# Tuning a nanobody against a selenoprotein F/M domain

The starting design was a 118-residue nanobody modelled against a selenoprotein F/M domain-containing protein from jawed vertebrates. Every structure and binding verdict here came from computation, not from experiment.

Target sequence: MTQALVFCLLALCLGISAEKDTIETELIEDTEIAKGTVIAPSVVGCYIKSMPELYNFMMNTWALYHNLEYDSREDKEPQLIFYNFKNEELKSVKIKNLKADEISALLDEAGFYRKSEKGEEVPKEFQHYPLSAPRDEL

Starting binder: EVQLVESGGGLVQPGGSLTLSCAASGSISSSDPMAWYRQAPGKKRELVAGINGDGTTDYADSVKGRFTISRDNAKNSVYLQMNSLRAEDTAVYYCAVFQLGPSGGLHWGQGTLVTVSS

Predicted structure:
Amino acid sequence: MTQALVFCLLALCLGISAEKDTIETELIEDTEIAKGTVIAPSVVGCYIKSMPELYNFMMNTWALYHNLEYDSREDKEPQLIFYNFKNEELKSVKIKNLKADEISALLDEAGFYRKSEKGEEVPKEFQHYPLSAPRDEL
Amino acid sequence: EVQLVESGGGLVQPGGSLTLSCAASGSISSSDPMAWYRQAPGKKRELVAGINGDGTTDYADSVKGRFTISRDNAKNSVYLQMNSLRAEDTAVYYCAVFQLGPSGGLHWGQGTLVTVSS
């Protein structure tokens, strides 16, 4: 009885584990955030200076976040856009009136990896962040 | 690694002109904005002029009509033509590039001194 129970649990766990790994690899959900873009006015222009918290974030903090791109443009509302791994937009948040720390908090809550200083290499175990599991490249 | 080298600074009389040059090397895109900043003694570094990858420009109010920024993407270079110089333009002038791609950010040159004095 004890060996039969353990054997059944092992077989079930192995089967579940194998399917779960396959499912997680194939079925990282379309709703999972994989990367982001911050849309903001050019940091080398005068327009962004009217938004000092946004300017601070773009000058000092944006480049610390892994998998976060900066789309420098003046014709769109300043915003933070999150995408899934297929580059489909999941959500956007207006950031023009947010404090720099509030912009960072949105990224932290979404699971983005933040470097401690600019130019730091991202450890391999975090390069998939904000995704919960690594994906194959390409 | 991005490197920026400024040149063209020097001593000039009020009303004079100078042209600053900055040569960039490393992984830079023609889409990455470039700019000139300056820092006078005891003051914060301030934006003087910026130029985007599409060629659009912007200027601090204090230099509008006197300074012109331009870029040469083939040479990865940015220039600042400074005319009608005033004593208050005396500063160390810094070239900057802002890489827009992932994990990019701001890169600075070492600066070139401009002194406007009689």

Residues are numbered sequentially along each chain, not by an antibody scheme. The binder's P33 in CDR1 and framework residues A35 and L47 gathered around V44, on a target loop. From CDR2, N52 hydrogen-bonded to target S42, and D58 to the backbone of target C46.

In CDR3, F98 lay against a hydrophobic patch formed by target V43, M59, W62 and Y70, while L100 made a backbone hydrogen bond with the target strand at Y70. Farther along, binder P102, S103 and L106 reached target E69, K115 and K118, respectively.

## Mutant 1: F98W/P102R

The first mutant enlarged the binder's F98, on the hydrophobic patch, and replaced P102, which rested on target E69, with arginine. Against the starting design, F98W/P102R likely lost on binding by a wide margin. It could not be placed reliably on the target, so no contacts explained the loss, and neither change could be blamed alone. The starting design was kept.

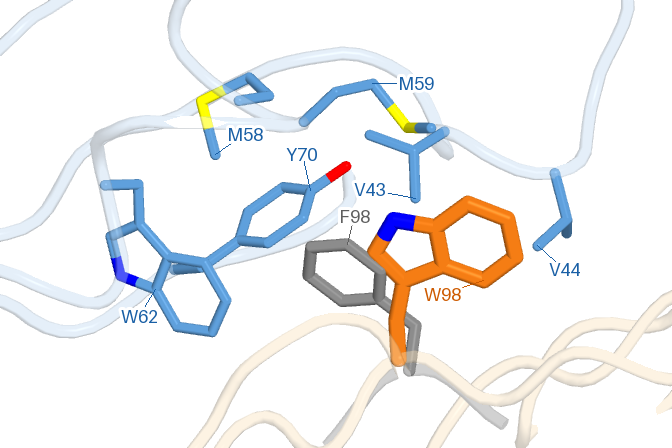
F98W among target V43, M59, W62 and Y70, with the old side chain gray, the new one orange and target residues blue. Here and below, any dashes link polar atoms that lie close in one sampled model; some don't hold up in repeat predictions, and the text doesn't count them.

## Mutant 2: I51V/D58R

In CDR2, I51, which grazed target V44, became valine, and D58, which lay against target G45 and C46, became arginine. The prediction for I51V/D58R was strongly affinity-reducing. No dependable binding position emerged. Exchanging a short acidic side chain for a long basic one may have cost the hydrogen bond to the target backbone, although I51V could also have contributed.

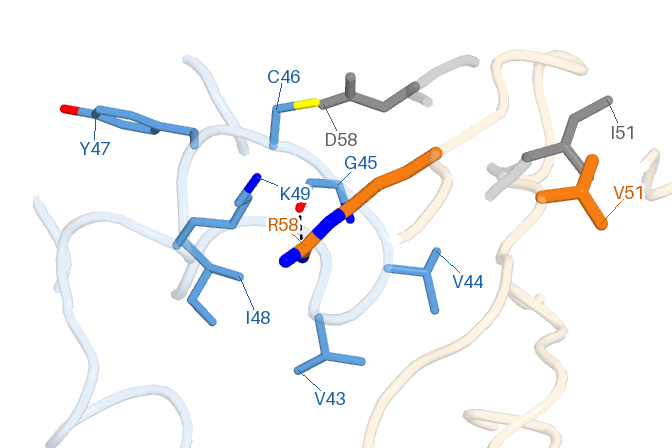
I51V/D58R beside the target stretch from V43 to K49.

## Mutant 3: D58Y/G104F

Binder D58, the partner of target C46, became tyrosine, while G104, lightly touching target W62, A63 and K118, became phenylalanine. With D58Y/G104F, modelled binding dropped sharply. The arrangement of the complex was uncertain. Either ring might have crowded a site that had held a smaller residue.

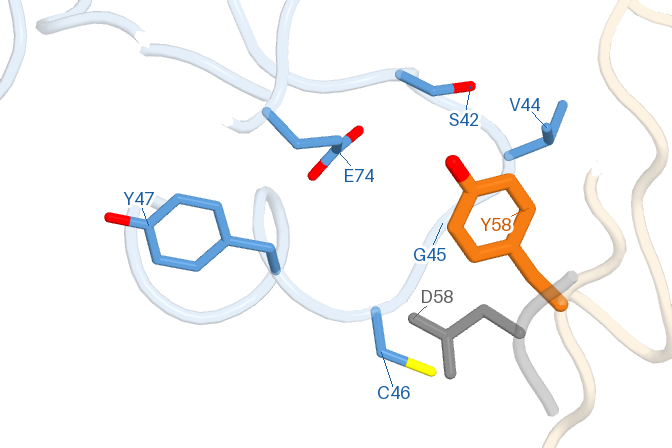
D58Y near target V44, G45, C46 and Y47.

## Mutant 4: F98L/L100W

These changes moved aromatic bulk along CDR3: F98 on the hydrophobic patch became leucine, and L100, against target Y70 and S72, became tryptophan. Predicted binding by F98L/L100W trailed far behind that of the starting design. No trustworthy complex resulted. Leucine may have underfilled the patch, or tryptophan may have been too large to lie beside the target strand.

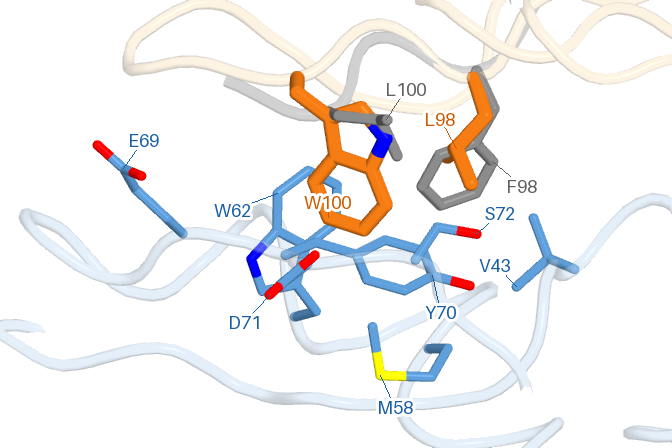
F98L/L100W laid onto the earlier design's pose, near target V43, W62, Y70 and S72.

## Mutant 5: P33L/L106Q

Binder P33, against target V44, became leucine, and L106, whose backbone hydrogen-bonded to target K118, became glutamine. When P33L/L106Q went into the binder, predicted affinity rose, and this became the best design so far.

L33 kept the contact with target V44, while Q106 hydrogen-bonded to the backbone of target M59 and leaned on K118. Binder F98 gained target V44 but lost W62 and Y70, and L100 lost target S72. Unlike leucine, glutamine can hydrogen-bond through its side chain, which plausibly helped, though the two changes were not tested separately.

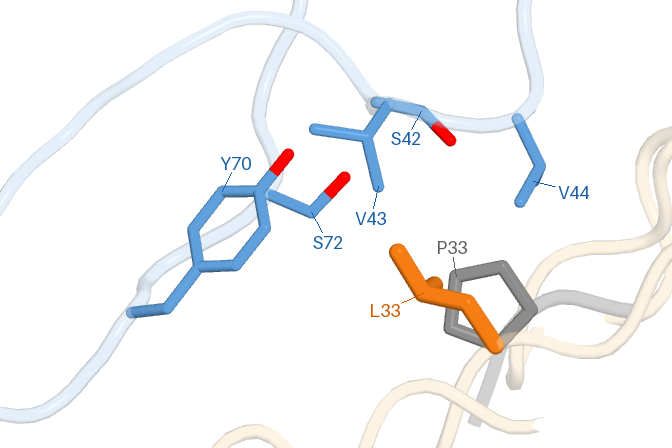
P33L beside target S42, V43, V44 and Y70.

## Mutant 6: G50K/G104A

Two binder glycines received side chains: G50, which skimmed target V44, and G104, which skimmed target W62 and A63. Against the best design so far, G50K/G104A likely lost heavily on binding. Its placement was unresolved. Glycine fits tight spaces and permits unusual backbone angles, and either position may have depended on that.

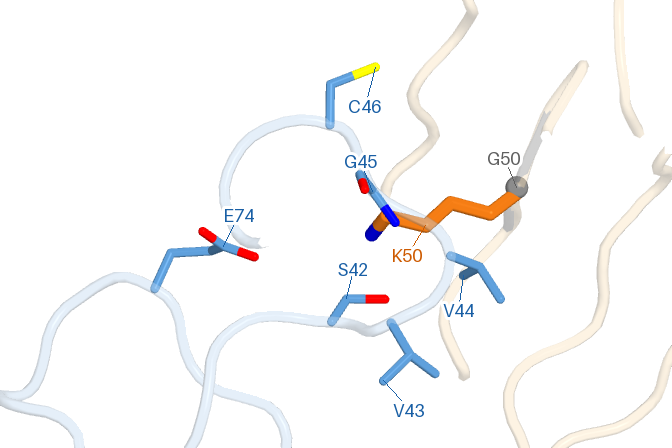
G50K superimposed on the earlier design's pose, near target V44, G45 and C46.

## Mutant 7: G104M

Here binder G104, at the edge of target W62 and A63, was changed alone, to methionine. G104M was predicted to be strongly affinity-reducing. Although it gave no reliable complex to inspect, it showed that one change at this position could produce the loss. CDR3 probably needed glycine's smallness or flexibility beside the target helix.

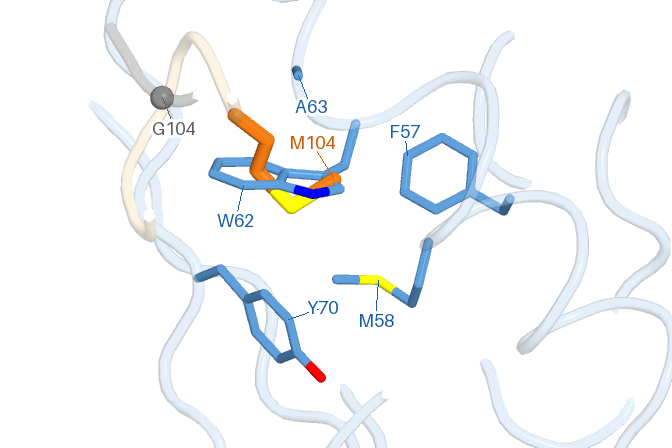
G104M laid onto the earlier design's pose, near target M58, W62 and A63.

## Mutant 8: G50Q/Y59H

Binder G50 became glutamine and Y59 became histidine; they had only brushed target V44 and C46, respectively. With G50Q/Y59H, modelled binding fell steeply, and no clear binding position was found. Both replacements of G50 had now accompanied large losses, suggesting little room beside target V44, though each came with a second change.

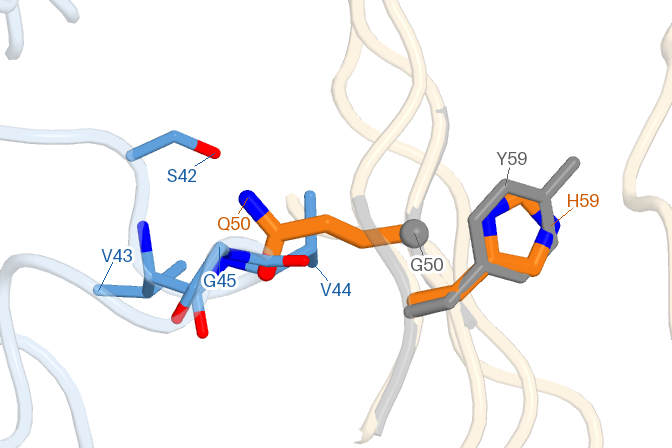
G50Q/Y59H superimposed on the earlier design's pose, beside target S42 to G45.

## Mutant 9: L100F/G101A

Binder L100, paired through its backbone with target Y70, became phenylalanine, and G101, in glancing contact with target W62, L68 and E69, became alanine. Computed binding by L100F/G101A fell far short of the best design so far. The model could not settle on a complex. Backbone pairing requires a close approach, which extra bulk at either position may have prevented.

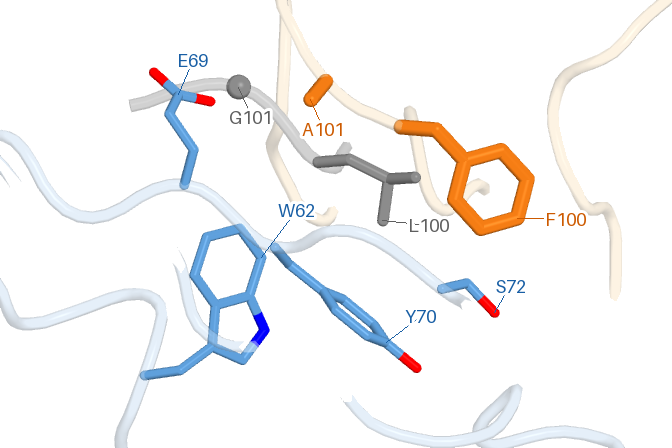
L100F/G101A near target W62, E69, Y70 and S72.

## Mutant 10: L100Y

Only binder L100, lying on target Y70, changed this time, to tyrosine. When L100Y was introduced, predicted affinity fell greatly, and the binder had no convincing placement. Neighbouring aromatic rings can stack favorably, but this site appeared to suit leucine's smaller, branched shape.

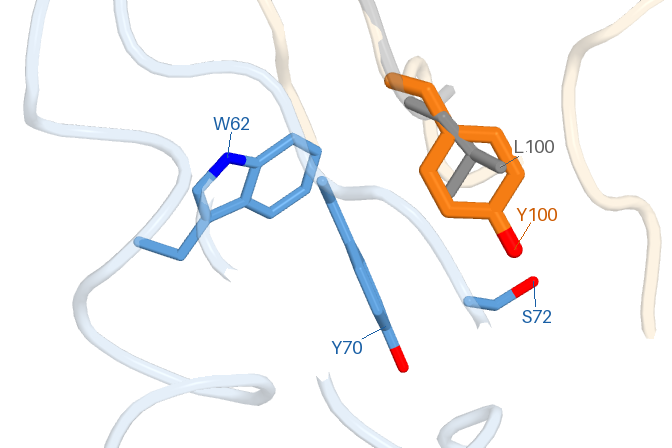
L100Y beside target W62, Y70 and S72.

## Mutant 11: L33I/F98W

Binder L33, on target V44, became isoleucine, and F98, on target V43, V44 and M59, became tryptophan. Against the best design so far, L33I/F98W likely won on binding, and both changes were carried forward alongside Q106.

I33 touched target S42, V43, V44 and Y70, while W98 covered target V43, M59 and W62. Binder A35 and D58 lost their packing against target V44 and C46, respectively. Isoleucine, which branches nearer the backbone, and the broad tryptophan ring may together have filled the hydrophobic surface better. F98W had been part of the loss in mutant 1, so its effect may have depended on the residues accompanying it.

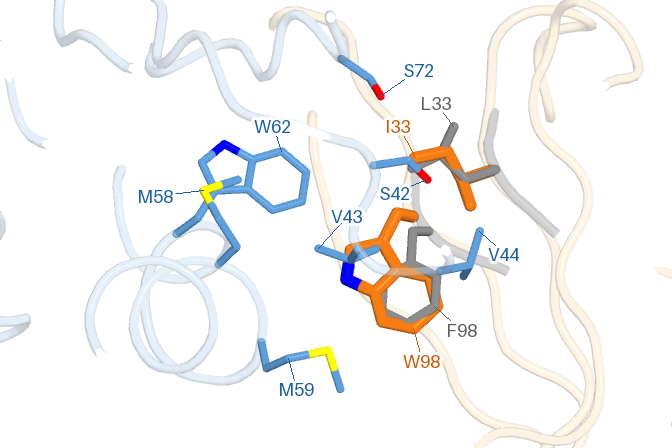
L33I/F98W among target S42, V43, V44, M59 and W62.

## Mutant 12: N52F/P102Y

Aromatic residues replaced binder N52, hydrogen-bonded to target S42, and P102, resting on target E69. The computed verdict on N52F/P102Y was strongly affinity-reducing. The new interface was too uncertain to read. Phenylalanine cannot reproduce asparagine's side-chain hydrogen bonds, a possible cause that could not be separated from P102Y.

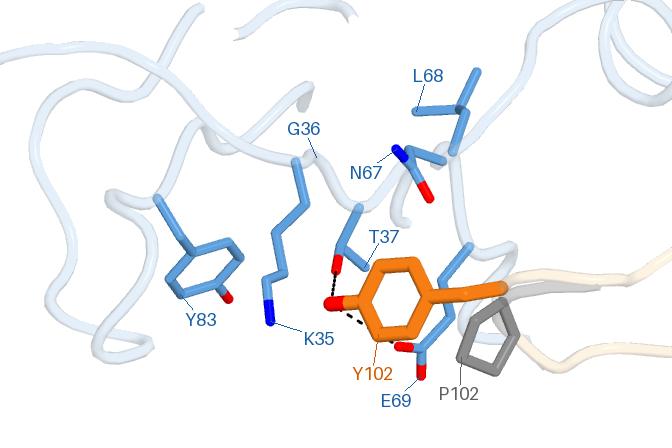
P102Y near target N67, L68 and E69.

## Mutant 13: N52I/G105L

Binder N52, the partner of target S42, became isoleucine, and G105, which grazed target W62 and A63, became leucine. With N52I/G105L, binding dropped markedly in the model, leaving no reliable placement. Another nonpolar residue at position 52 may again have sacrificed the hydrogen bond, or leucine may have crowded the target helix.

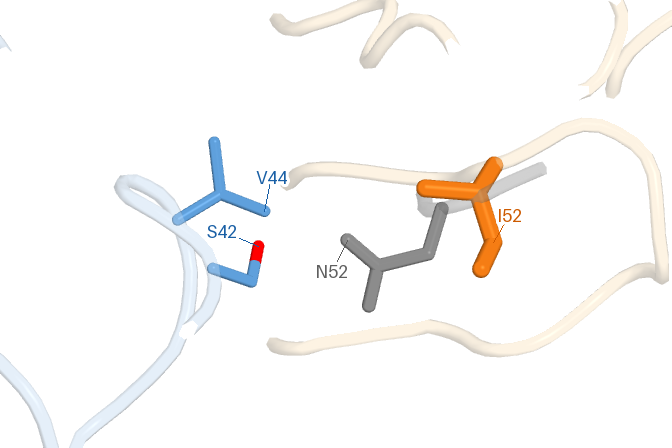
N52I laid onto the earlier design's pose, beside target S42 and V44.

## Mutant 14: W98M/L100G

Two binder side chains shrank: W98, on target V43, M59 and W62, became methionine, and L100, on target Y70, became glycine. Predicted binding by W98M/L100G lagged far behind the best design so far. No well-defined complex emerged. Together the changes probably stripped too much hydrophobic surface from the centre of the interface.

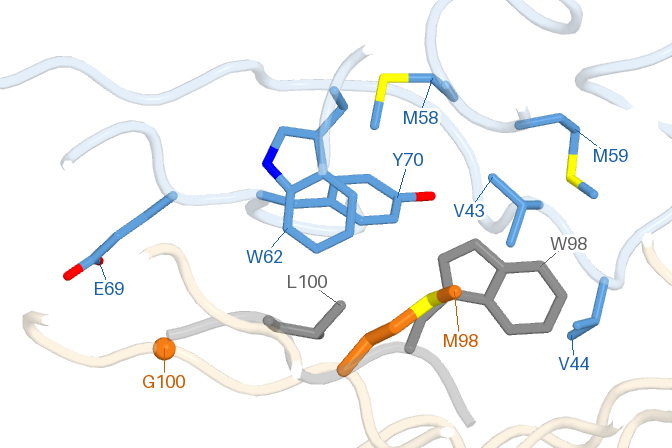
W98M/L100G near target V43, M59, W62 and Y70.

## Mutant 15: P102R

Binder P102, still against target E69, became arginine, this time as a single change. When P102R went into the binder, predicted affinity rose, and it joined I33, W98 and Q106 in the best design so far.

R102 only brushed target W62, L68 and E69, with no salt bridge to the glutamate. The gains lay elsewhere: binder W98 reached target Y70, G101 took over from L100 in backbone pairing with Y70, and S103 hydrogen-bonded to the backbone of target N67. Removing proline's rigid ring may have let CDR3 settle along the target strand.

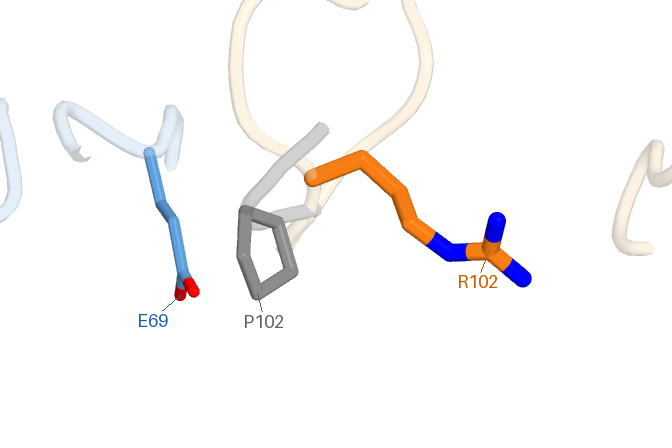
P102R beside target E69.

## Mutant 16: L100F/G101A

The changes of mutant 9 returned in a new setting, where binder L100 lay on target Y70 and S72 and G101 held the backbone bond to Y70. Against the best design so far, L100F/G101A again likely lost by a wide margin on binding. Its position was uncertain, and the rearranged loop seemed no more tolerant of this added bulk.

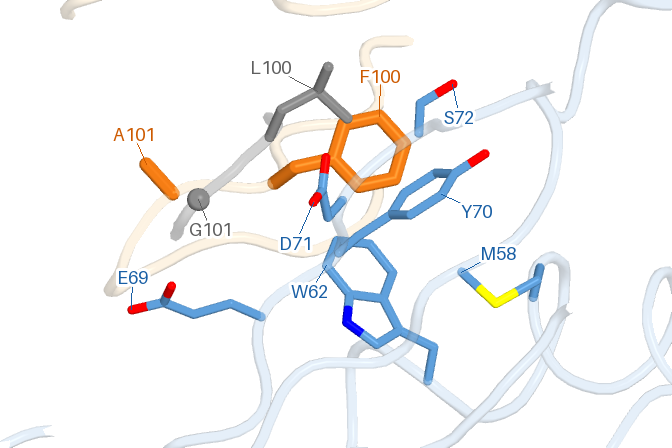
L100F/G101A superimposed on the earlier design's pose, near target W62 and E69 to S72.

## Mutant 17: G104I

Binder G104, now lightly touching target A63, L68 and K115, became isoleucine. G104I was predicted to be strongly affinity-reducing. I104 packed against target K115 and binder W98 gained target M58, but I33 lost target V43 and the binder's framework W108 lost target M59. These exchanges alone did not explain so large a loss, though it fitted a need for glycine here.

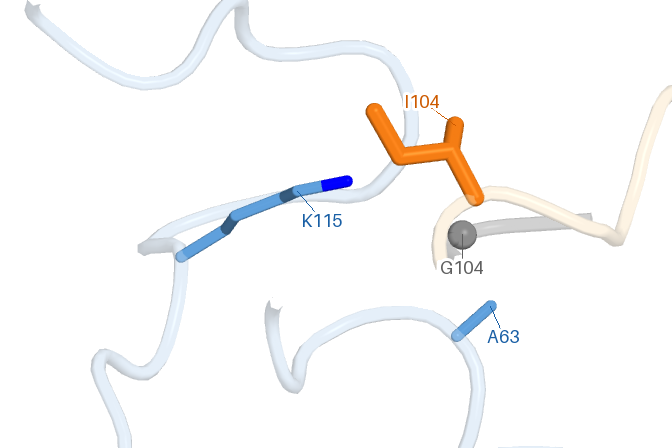
G104I beside target A63 and K115.

## Mutant 18: G105F/Q106D

Binder G105, skimming target W62 and A63, became phenylalanine, and Q106, hydrogen-bonded to target K118 and the M59 backbone, became aspartate. With G105F/Q106D, modelled binding dropped sharply, and no dependable complex was obtained. Aspartate might attract lysine, but its shorter side chain cannot donate a hydrogen bond to a backbone carbonyl. The new ring could equally have obstructed the loop.

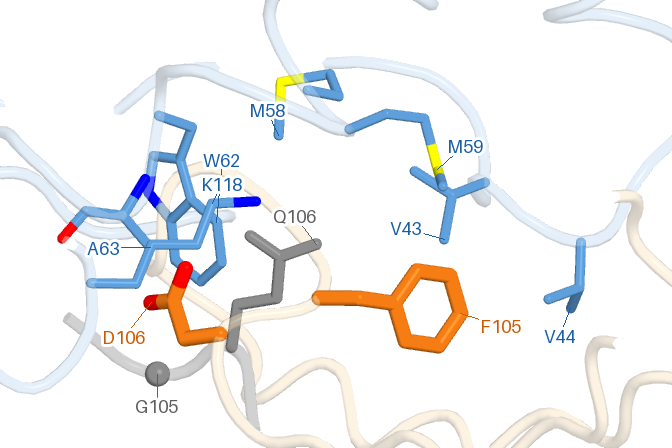
G105F/Q106D laid onto the earlier design's pose, near target M59, W62, A63 and K118.

## The final design and what the target wants

The best design overall was mutant 15, carrying P33I/F98W/P102R/L106Q relative to the start. It was predicted to bind far better than the starting design, with a confidently modelled interface.

Final binder: EVQLVESGGGLVQPGGSLTLSCAASGSISSSDIMAWYRQAPGKKRELVAGINGDGTTDYADSVKGRFTISRDNAKNSVYLQMNSLRAEDTAVYYCAVWQLGRSGGQHWGQGTLVTVSS

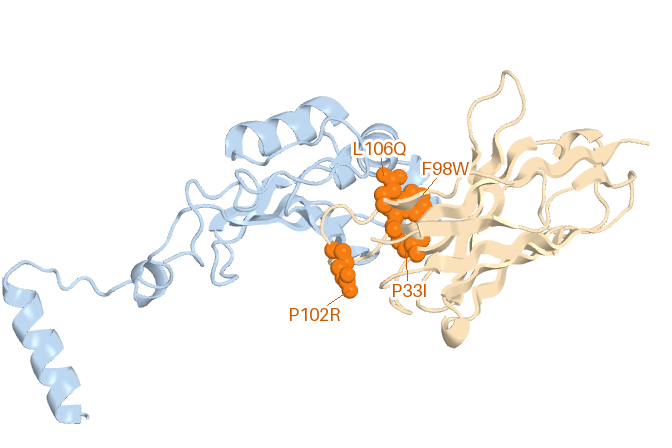
The final complex, with the target pale blue, the binder pale orange and side chains that differ from the start as orange spheres.

The predictions favored a hydrophobic centre: branched I33 against target V43, V44 and Y70, a large aromatic W98 across target V43, M59, W62 and Y70, and aliphatic L100 on target Y70 and S72. The binder's framework extended this surface, with L47 on target V44 and Y37 and W108 on target M59.

Around that centre, they favored polar partners. Binder N52 hydrogen-bonded to target S42, acidic D58 formed a salt bridge with target K49, and Q106 bonded to target K118 and the M59 backbone. With arginine replacing proline at binder position 102, G101 and S103 bonded to the target backbone at Y70 and N67.

The predictions argued most directly against bulky residues at binder position 104 and an aromatic ring at 100. They also disfavored replacing the binder's G50, G101 or G105, or giving up N52 or D58, although that evidence came only from paired changes. Such evidence deserves caution: F98W and P102R lost together at the outset, yet both belonged to the design with the best predicted binding.